The target is the Activator of Hsp90 ATPase homologue 1/2-like C-terminal domain-containing protein from Exiguobacterium, possibly a single domain of it.

Target sequence: MLDNFLMISSTISAPIETVWRLWTEPQHMMQWYRSSNGWYTTHVENELMEQGHFKSRMQREGSPTYVEYLGTYQEVSPLEHLRYQLEDGRLVEVMFIPLRHRTKVIEIFEDDQVNDPDAQRASWQSILDRFTTYVEAGNYTLVDQLNP

The site consists mostly of β-strands, with adjoining loops. Hydrophobic target residues, including F5, M7, M95, I97, L99 and I106, lie among acidic ones such as E80 and E110 and basic ones such as R100, R102 and K104. A 90-residue minibinder meets this surface with strand 3 and helices 2 and 3.

Starting design: MEHLDDFEEELLREFVRKLEKYLKEGGESVNVGVPEGDDDVYFIVLRGNGIKLSLEFSPEEFEEIDDASAKKLARFFLKALREIRKKSSR

The two are predicted to dock like this:
Amino acid sequence: MLDNFLMISSTISAPIETVWRLWTEPQHMMQWYRSSNGWYTTHVENELMEQGHFKSRMQREGSPTYVEYLGTYQEVSPLEHLRYQLEDGRLVEVMFIPLRHRTKVIEIFEDDQVNDPDAQRASWQSILDRFTTYVEAGNYTLVDQLNP
Amino acid sequence: MEHLDDFEEELLREFVRKLEKYLKEGGESVNVGVPEGDDDVYFIVLRGNGIKLSLEFSPEEFEEIDDASAKKLARFFLKALREIRKKSSR
Repeated sequence: MLDNFLMISSTISAPIETVWRLWTEPQHMMQWYRSSNGWYTTHVENELMEQGHFKSRMQREGSPTYVEYLGTYQEVSPLEHLRYQLEDGRLVEVMFIPLRHRTKVIEIFEDDQVNDPDAQRASWQSILDRFTTYVEAGNYTLVDQLNP
Repeated sequence: MEHLDDFEEELLREFVRKLEKYLKEGGESVNVGVPEGDDDVYFIVLRGNGIKLSLEFSPEEFEEIDDASAKKLARFFLKALREIRKKSSR
């Protein structure tokens, strides 16, 4: 019964066009792509196309340690769907569903087969929740002004 | 289901029926279920072929979900399941 894939979601009070842009633009990814335990993104590259690559480098304040999340897109369907493969071979699917006043974001990702599945879900969910907060707080308009 | 009004409950049932139908038409033998007994959170659960996925919904989301959303979700799951199968066949 235990599957090799985990699913998380969030419903975000914003139109799908805003959600998609803030999900995919590097200047915004640098703001929200962080975990609850103090890691932050210091560098983002996002070639948003089939066979394009993305890289997110995360560091923790006061530590020389960093982690890179690298991936290669297999599908990019604007305002709808992303599929990419992480450097370790794990598949990730992201879906954007427009609701009347909101957007539902769904992520399916492959279990790393090493860590507890609930801990993995919690870690990925915390990042998705931070994205939700970033979008809903509206601070992205300031980021847009600073990174025209 | 008692914490949904009759209209929301009908929308949920139609959504589930369509999702399961589209998944079966796409060649997947998965079941769609909704656990009972939680007033604030509902789960659409997909089970089958060694896969279990749970998608969380709040009651107010059922008023915002339409037939197009059910079809998009089914298409998403069909695409995802196909990719999972390709990887598993290695």

All structures and binding effects described here are computational predictions, not experimental measurements.

## Step 1: K87R

K87R, in binder helix 3, is predicted to favor binding and is carried forward. Like lysine, arginine forms a salt bridge with target E110 and a hydrogen bond to the backbone of target G89, but its packing shifts from E110 to L91. The broad guanidinium group may be better at combining polar contacts with packing.

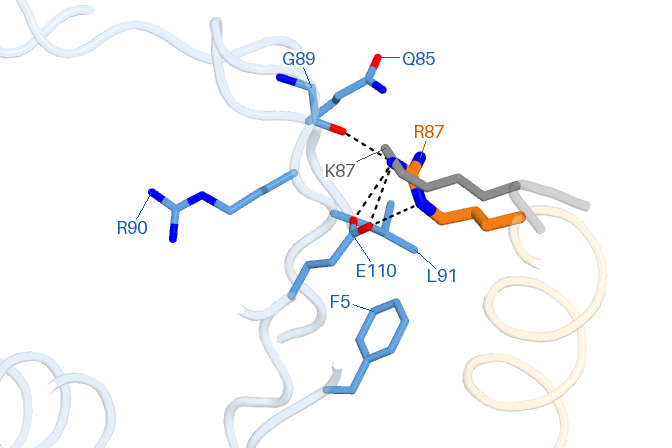
K87R near target G89, L91 and E110, with the old side chain in gray, the new in orange and target residues in blue. Throughout, dashed lines are the polar contacts of just the one model drawn; a bond that most other predictions lack is treated as absent in the text.

## Step 2: E64A/L73V

The E64A/L73V variant's predicted affinity decreases, and it is set aside. In helix 2, E64 forms a salt bridge with target R102 and hydrogen bonds to the target backbone at R100 and H101, whereas alanine merely rests against L99. In helix 3, V73 retains leucine's contact with target I97. The lost polar contacts are the likelier cause, although neither substitution is tested alone.

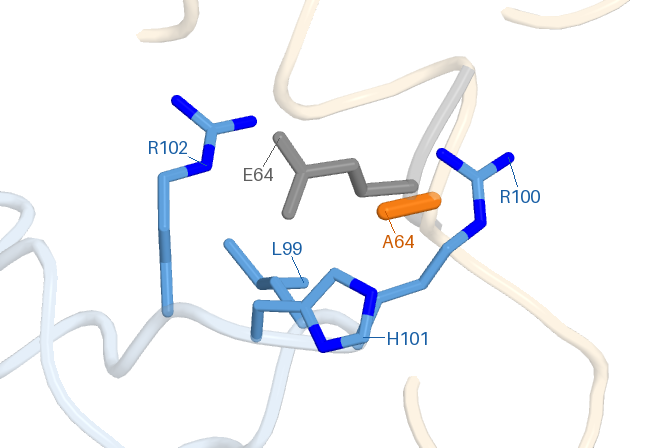
E64A beside target L99, R100, H101 and R102.

## Step 3: E56L/R87P

With E56L/R87P in place, predicted binding is much weaker than for the best design so far. Position 56, in strand 3, keeps its backbone hydrogen bond to target K104. P87, however, gives up arginine's contacts with target G89, L91 and E110. Proline lacks both a charge and an amide hydrogen, so it probably removes an anchor while also disturbing helix 3.

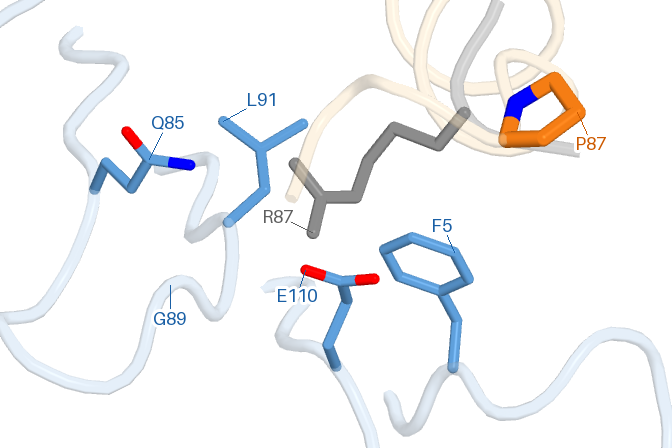
R87P near target G89, L91 and E110.

## Step 4: K72W/K79L

K72W/K79L severely compromises predicted affinity. W72 still lies against target E80 and M95 but exchanges P98 for H81, while L79 forfeits the salt bridge to target E75. Elsewhere in helix 3, L73 and A80 lose their packing on target I97 and E93. The bulky indole, the missing charge or both may unsettle the helix.

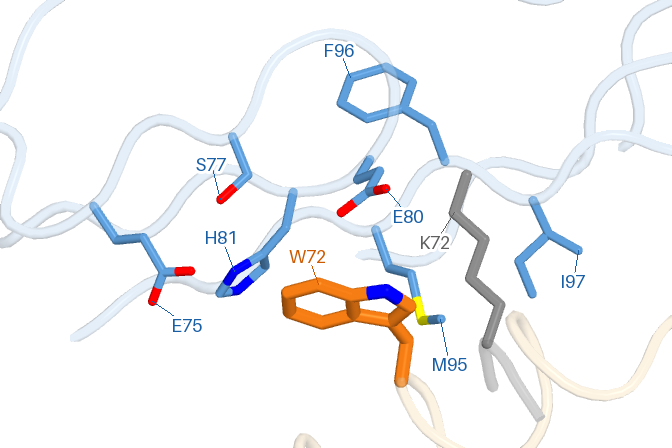
K72W among target E80, H81 and M95.

## Step 5: L55A/S58A

Predicted engagement of the target by the L55A/S58A variant wanes. Both positions belong to strand 3. Leucine spans target M7, K104 and I106, but alanine reaches only M7. Since S58 only grazes target R102 to begin with, reduced hydrophobic packing at position 55 is the more plausible explanation.

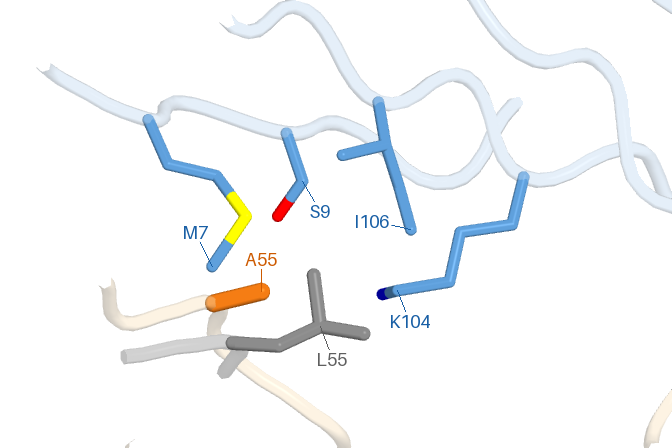
L55A facing target M7, K104 and I106.

## Step 6: K72L/F76N

K72L/F76N, in helix 3, is expected to favor binding and joins K87R in the best design so far. L72 stays against target E80 and trades M95 and P98 for I97, a suitable partner for an aliphatic side chain. N76 gives up phenylalanine's contacts with target E93, I106 and I108, but keeps H81 and M95 and adds a hydrogen bond to the E80 backbone.

Binder E61 and E64 also gain contacts, at target L99 and R100. The pair may let the binder settle more comfortably, but the benefit cannot be assigned to either substitution.

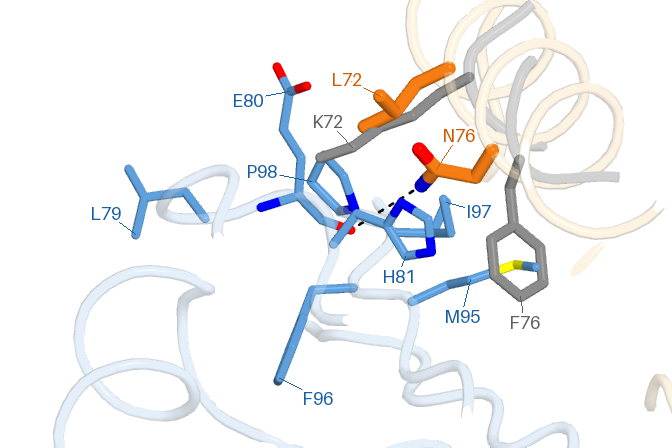
K72L and F76N near target E80, H81, M95 and I97.

## Step 7: P59M/E61D/E64D/F77L

The P59M/E61D/E64D/F77L variant's predicted affinity increases, and all four substitutions are retained. In helix 2, D61 keeps its hydrogen bond to target T11 and salt bridge to K104 while adding a bridge to R102. D64 now pairs with target R100 as well as R102. Position 59 has no stable target contact before or after, and L77 in helix 3 keeps target M95 but releases M7 and I108.

The shorter acids may position their charges better against this basic patch, although their contribution is not isolated.

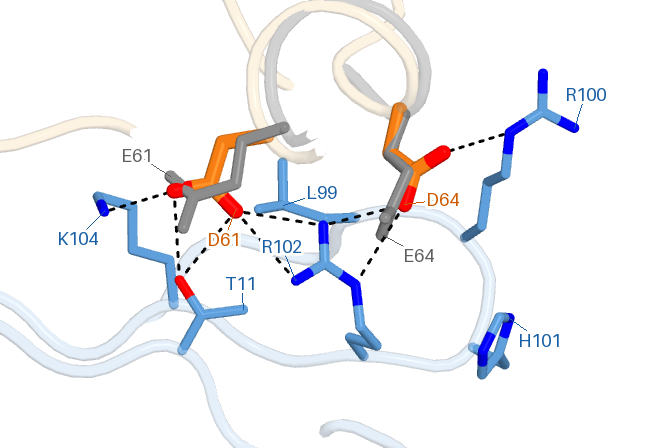
E61D and E64D beside target T11, R100, R102 and K104.

## Step 8: L55G/E56Q/L73F/N76Q

With L55G/E56Q/L73F/N76Q in place, modelled binding is far weaker than for the best design so far. G55 loses target I106 and scarcely reaches M7, and the backbone hydrogen bond at position 56 moves from target K104 to S9. F73 adds target I106 to its I97 contact, while Q76 keeps the bond to the E80 backbone but loses H81. Glycine, which offers no side chain and is a poor strand former, may let strand 3 slip.

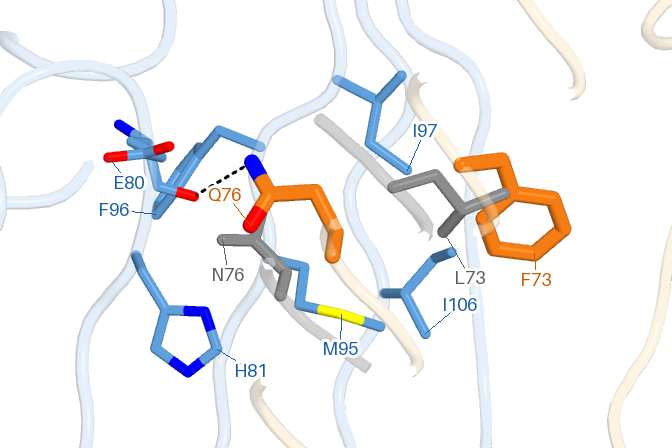
L73F and N76Q near target E80, M95, I97 and I106.

## Step 9: L55S/N76Y

L55S/N76Y sharply compromises predicted affinity. S55 touches target M7 but not I106, and Y76 packs against target E80, M95 and I97 without asparagine's hydrogen bond. Strand 3 appears to shift, as binder S54 bonds to target M7 and R121 while E56 loses its backbone bond to K104. Another loss accompanying a smaller residue at position 55 suggests that leucine matters, though tyrosine may share the blame.

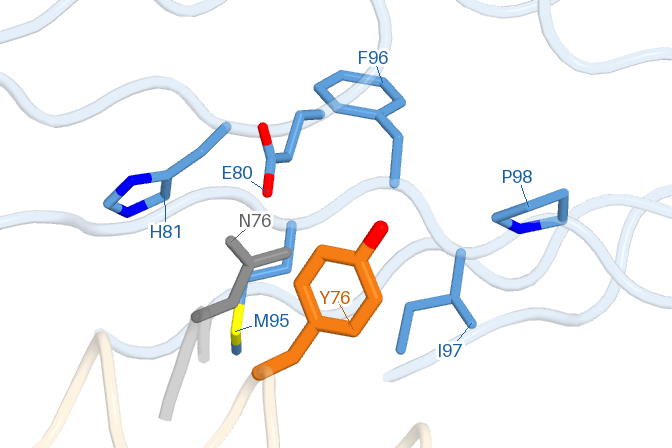
N76Y against target E80, M95 and I97.

## Step 10: S69Y/I84V

Computed engagement by the S69Y/I84V variant weakens. In helix 3, S69 hydrogen bonds to the backbone of target P98, whereas tyrosine packs against L99 instead. V84 preserves isoleucine's contact with target F5. Binder D61 also loses its contacts with target L99 and R102, so the large ring may be displacing helix 2.

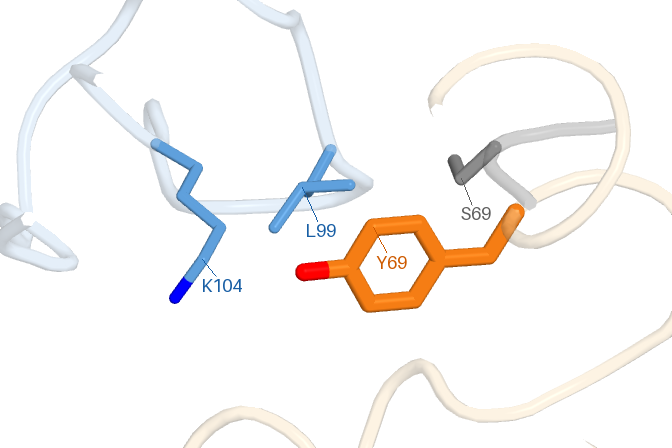
S69Y near target L99 and K104, with the old binder laid onto the new pose.

## Step 11: R75K/N76S/R85K/S88L

R75K/N76S/R85K/S88L, all in helix 3, has a neutral influence on predicted binding and is not adopted. K75 preserves the salt bridge to target E80. S76 stays against target M95 and hydrogen bonds to H81 rather than the E80 backbone. K85 loses a marginal contact with target L2, and L88 moves from L2 to M1 and N4. These look like equivalent exchanges, although opposing effects could cancel.

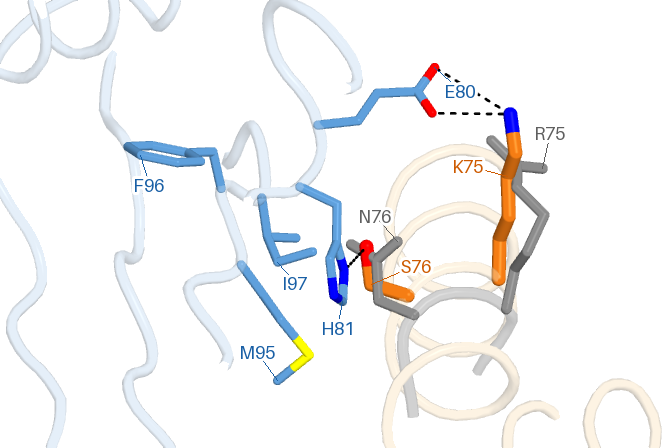
R75K and N76S near target E80, H81 and M95.

## Step 12: N76G

The N76G variant's predicted affinity is maintained, and the best design so far keeps asparagine. Glycine loses the hydrogen bond to the target E80 backbone and only brushes H81 and M95, while binder K79 gains a salt bridge to E80. Asparagine's contacts therefore seem dispensable or readily compensated, which argues against crediting its hydrogen bond for the gain in step 6.

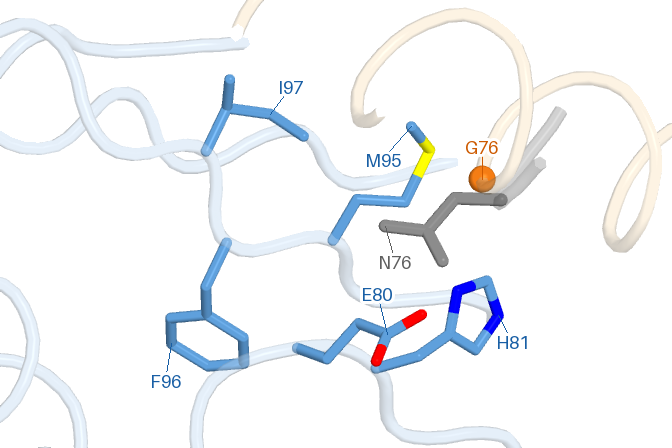
N76G opposite target E80, H81 and M95.

## Step 13: I65H

With I65H in place, binding is predicted to be much weaker than for the best design so far. Both side chains at this binder loop position touch target L99, so that contact alone does not explain the result. Nearby, however, binder D61 loses target L99, and D64 loses its packing and salt bridge with R100. Isoleucine may brace the acidic segment in a way that the flatter, more polar histidine cannot.

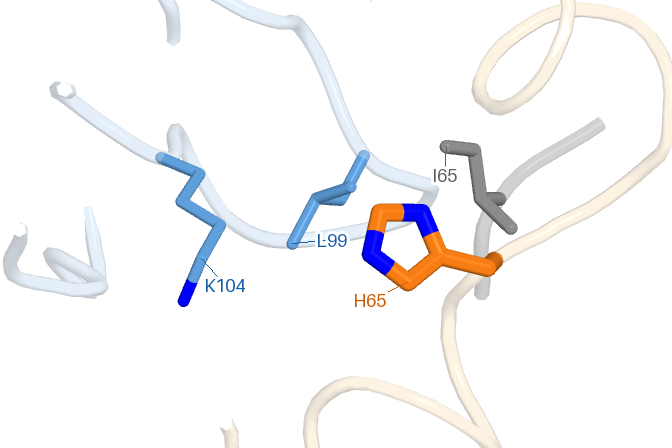
I65H near target L99 and K104.

## Step 14: F57M/E83A

F57M/E83A boosts predicted affinity and is carried forward. In strand 3, methionine packs against target K104 as phenylalanine does. In helix 3, alanine stays in contact with target R83 but gives up the salt bridge. The contacts do not explain the gain. Alanine's helix propensity or methionine's flexibility might contribute.

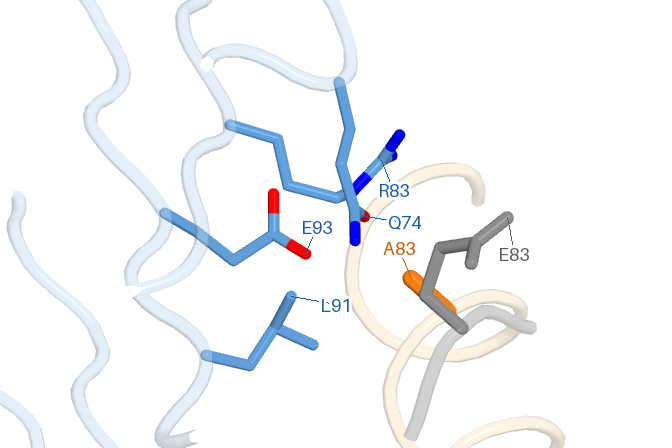
E83A near target R83, L91 and E93.

## Step 15: D39K/S88L

Predicted engagement by the D39K/S88L variant persists essentially unchanged, and neither substitution is kept. Position 39, in a binder loop, makes no lasting target contact with either charge. L88 exchanges serine's contact with target L2 for N4 and F5. As in step 11, leucine here brings no evident advantage, perhaps because the target's N-terminus offers little firm support.

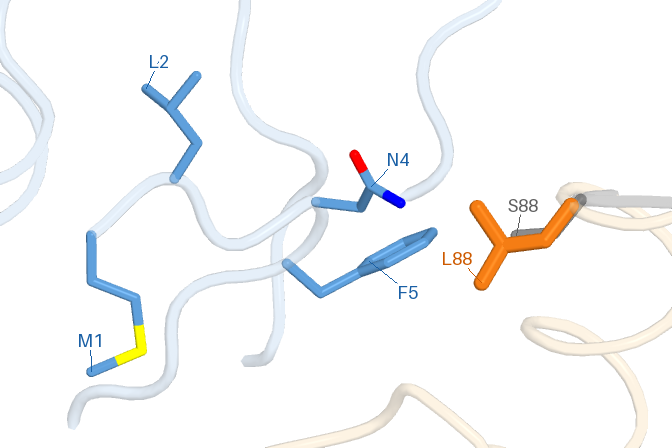
S88L beside target L2, N4 and F5.

## Step 16: I65H/A80R

I65H/A80R is predicted to strongly disfavor binding. Beforehand, binder I65 rests on target L99 and A80, in helix 3, on target E93. The variant cannot be placed on the target reliably, so its contacts are unknown. Arginine might crowd a space that suits alanine, but I65H is already very damaging alone, leaving the effect of A80R unresolved.

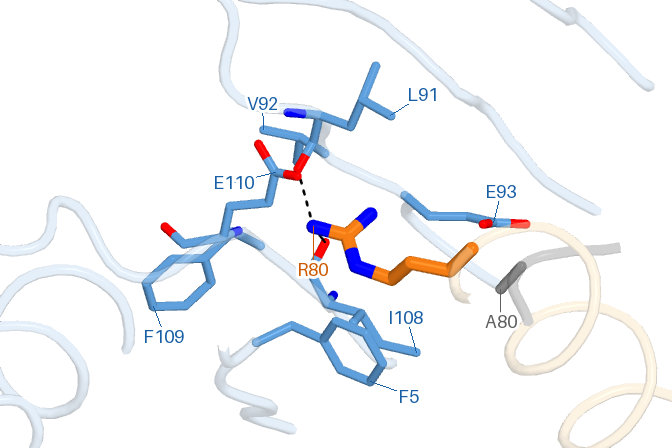
A80R near target L91, E93 and I108.

## The resulting design

The best design overall comes from step 14 and carries F57M/P59M/E61D/E64D/K72L/F76N/F77L/E83A/K87R. It is predicted to bind far better than the starting design, and its interface is modelled with confidence.

Final design: MEHLDDFEEELLREFVRKLEKYLKEGGESVNVGVPEGDDDVYFIVLRGNGIKLSLEMSMEDFEDIDDASAKLLARNLLKALRAIRKRSSR

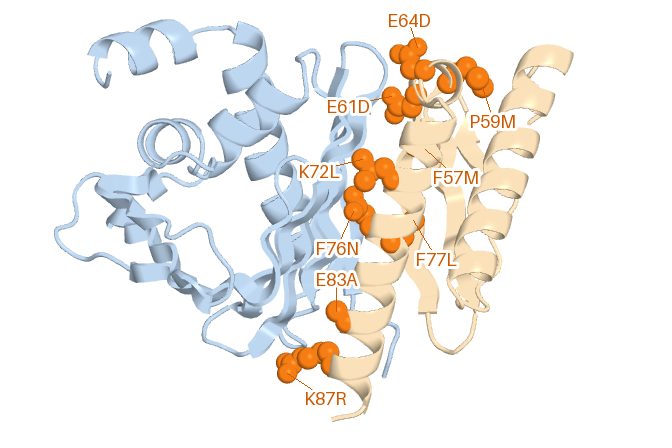
The final complex, with the target in pale blue, the binder in pale orange and side chains that differ from the start as orange spheres.

## What the target wants from a binder

The predictions favor hydrophobic packing flanked by complementary charges. In binder strand 3, L53 and L55 cover target F5, M7, I106 and I108, while the backbone at position 56 bonds to K104. In helix 2, acids at positions 60, 61 and 64 meet target R100, R102 and K104, with aspartate at 61 and 64 in the preferred combination. The adjacent I65 rests on target L99.

Along helix 3, the favored arrangement has a small hydrogen-bonding residue at 69 for the target P98 backbone, and leucines at 72, 73 and 77 over target I97 and M95. Basic residues at 75 and 79 pair with target E80 and E75, and arginine at 87 reaches target G89 and E110. Position 76 tolerates small side chains or none, position 88 accepts serine or leucine, and the salt bridge from position 83 appears unnecessary.

The clearest substitution to avoid is I65H. On the less direct evidence of combined substitutions, the predictions also disfavor shrinking L55, removing the charge at 64 or 79, placing bulky aromatics at 69 or 72, and introducing proline at 87.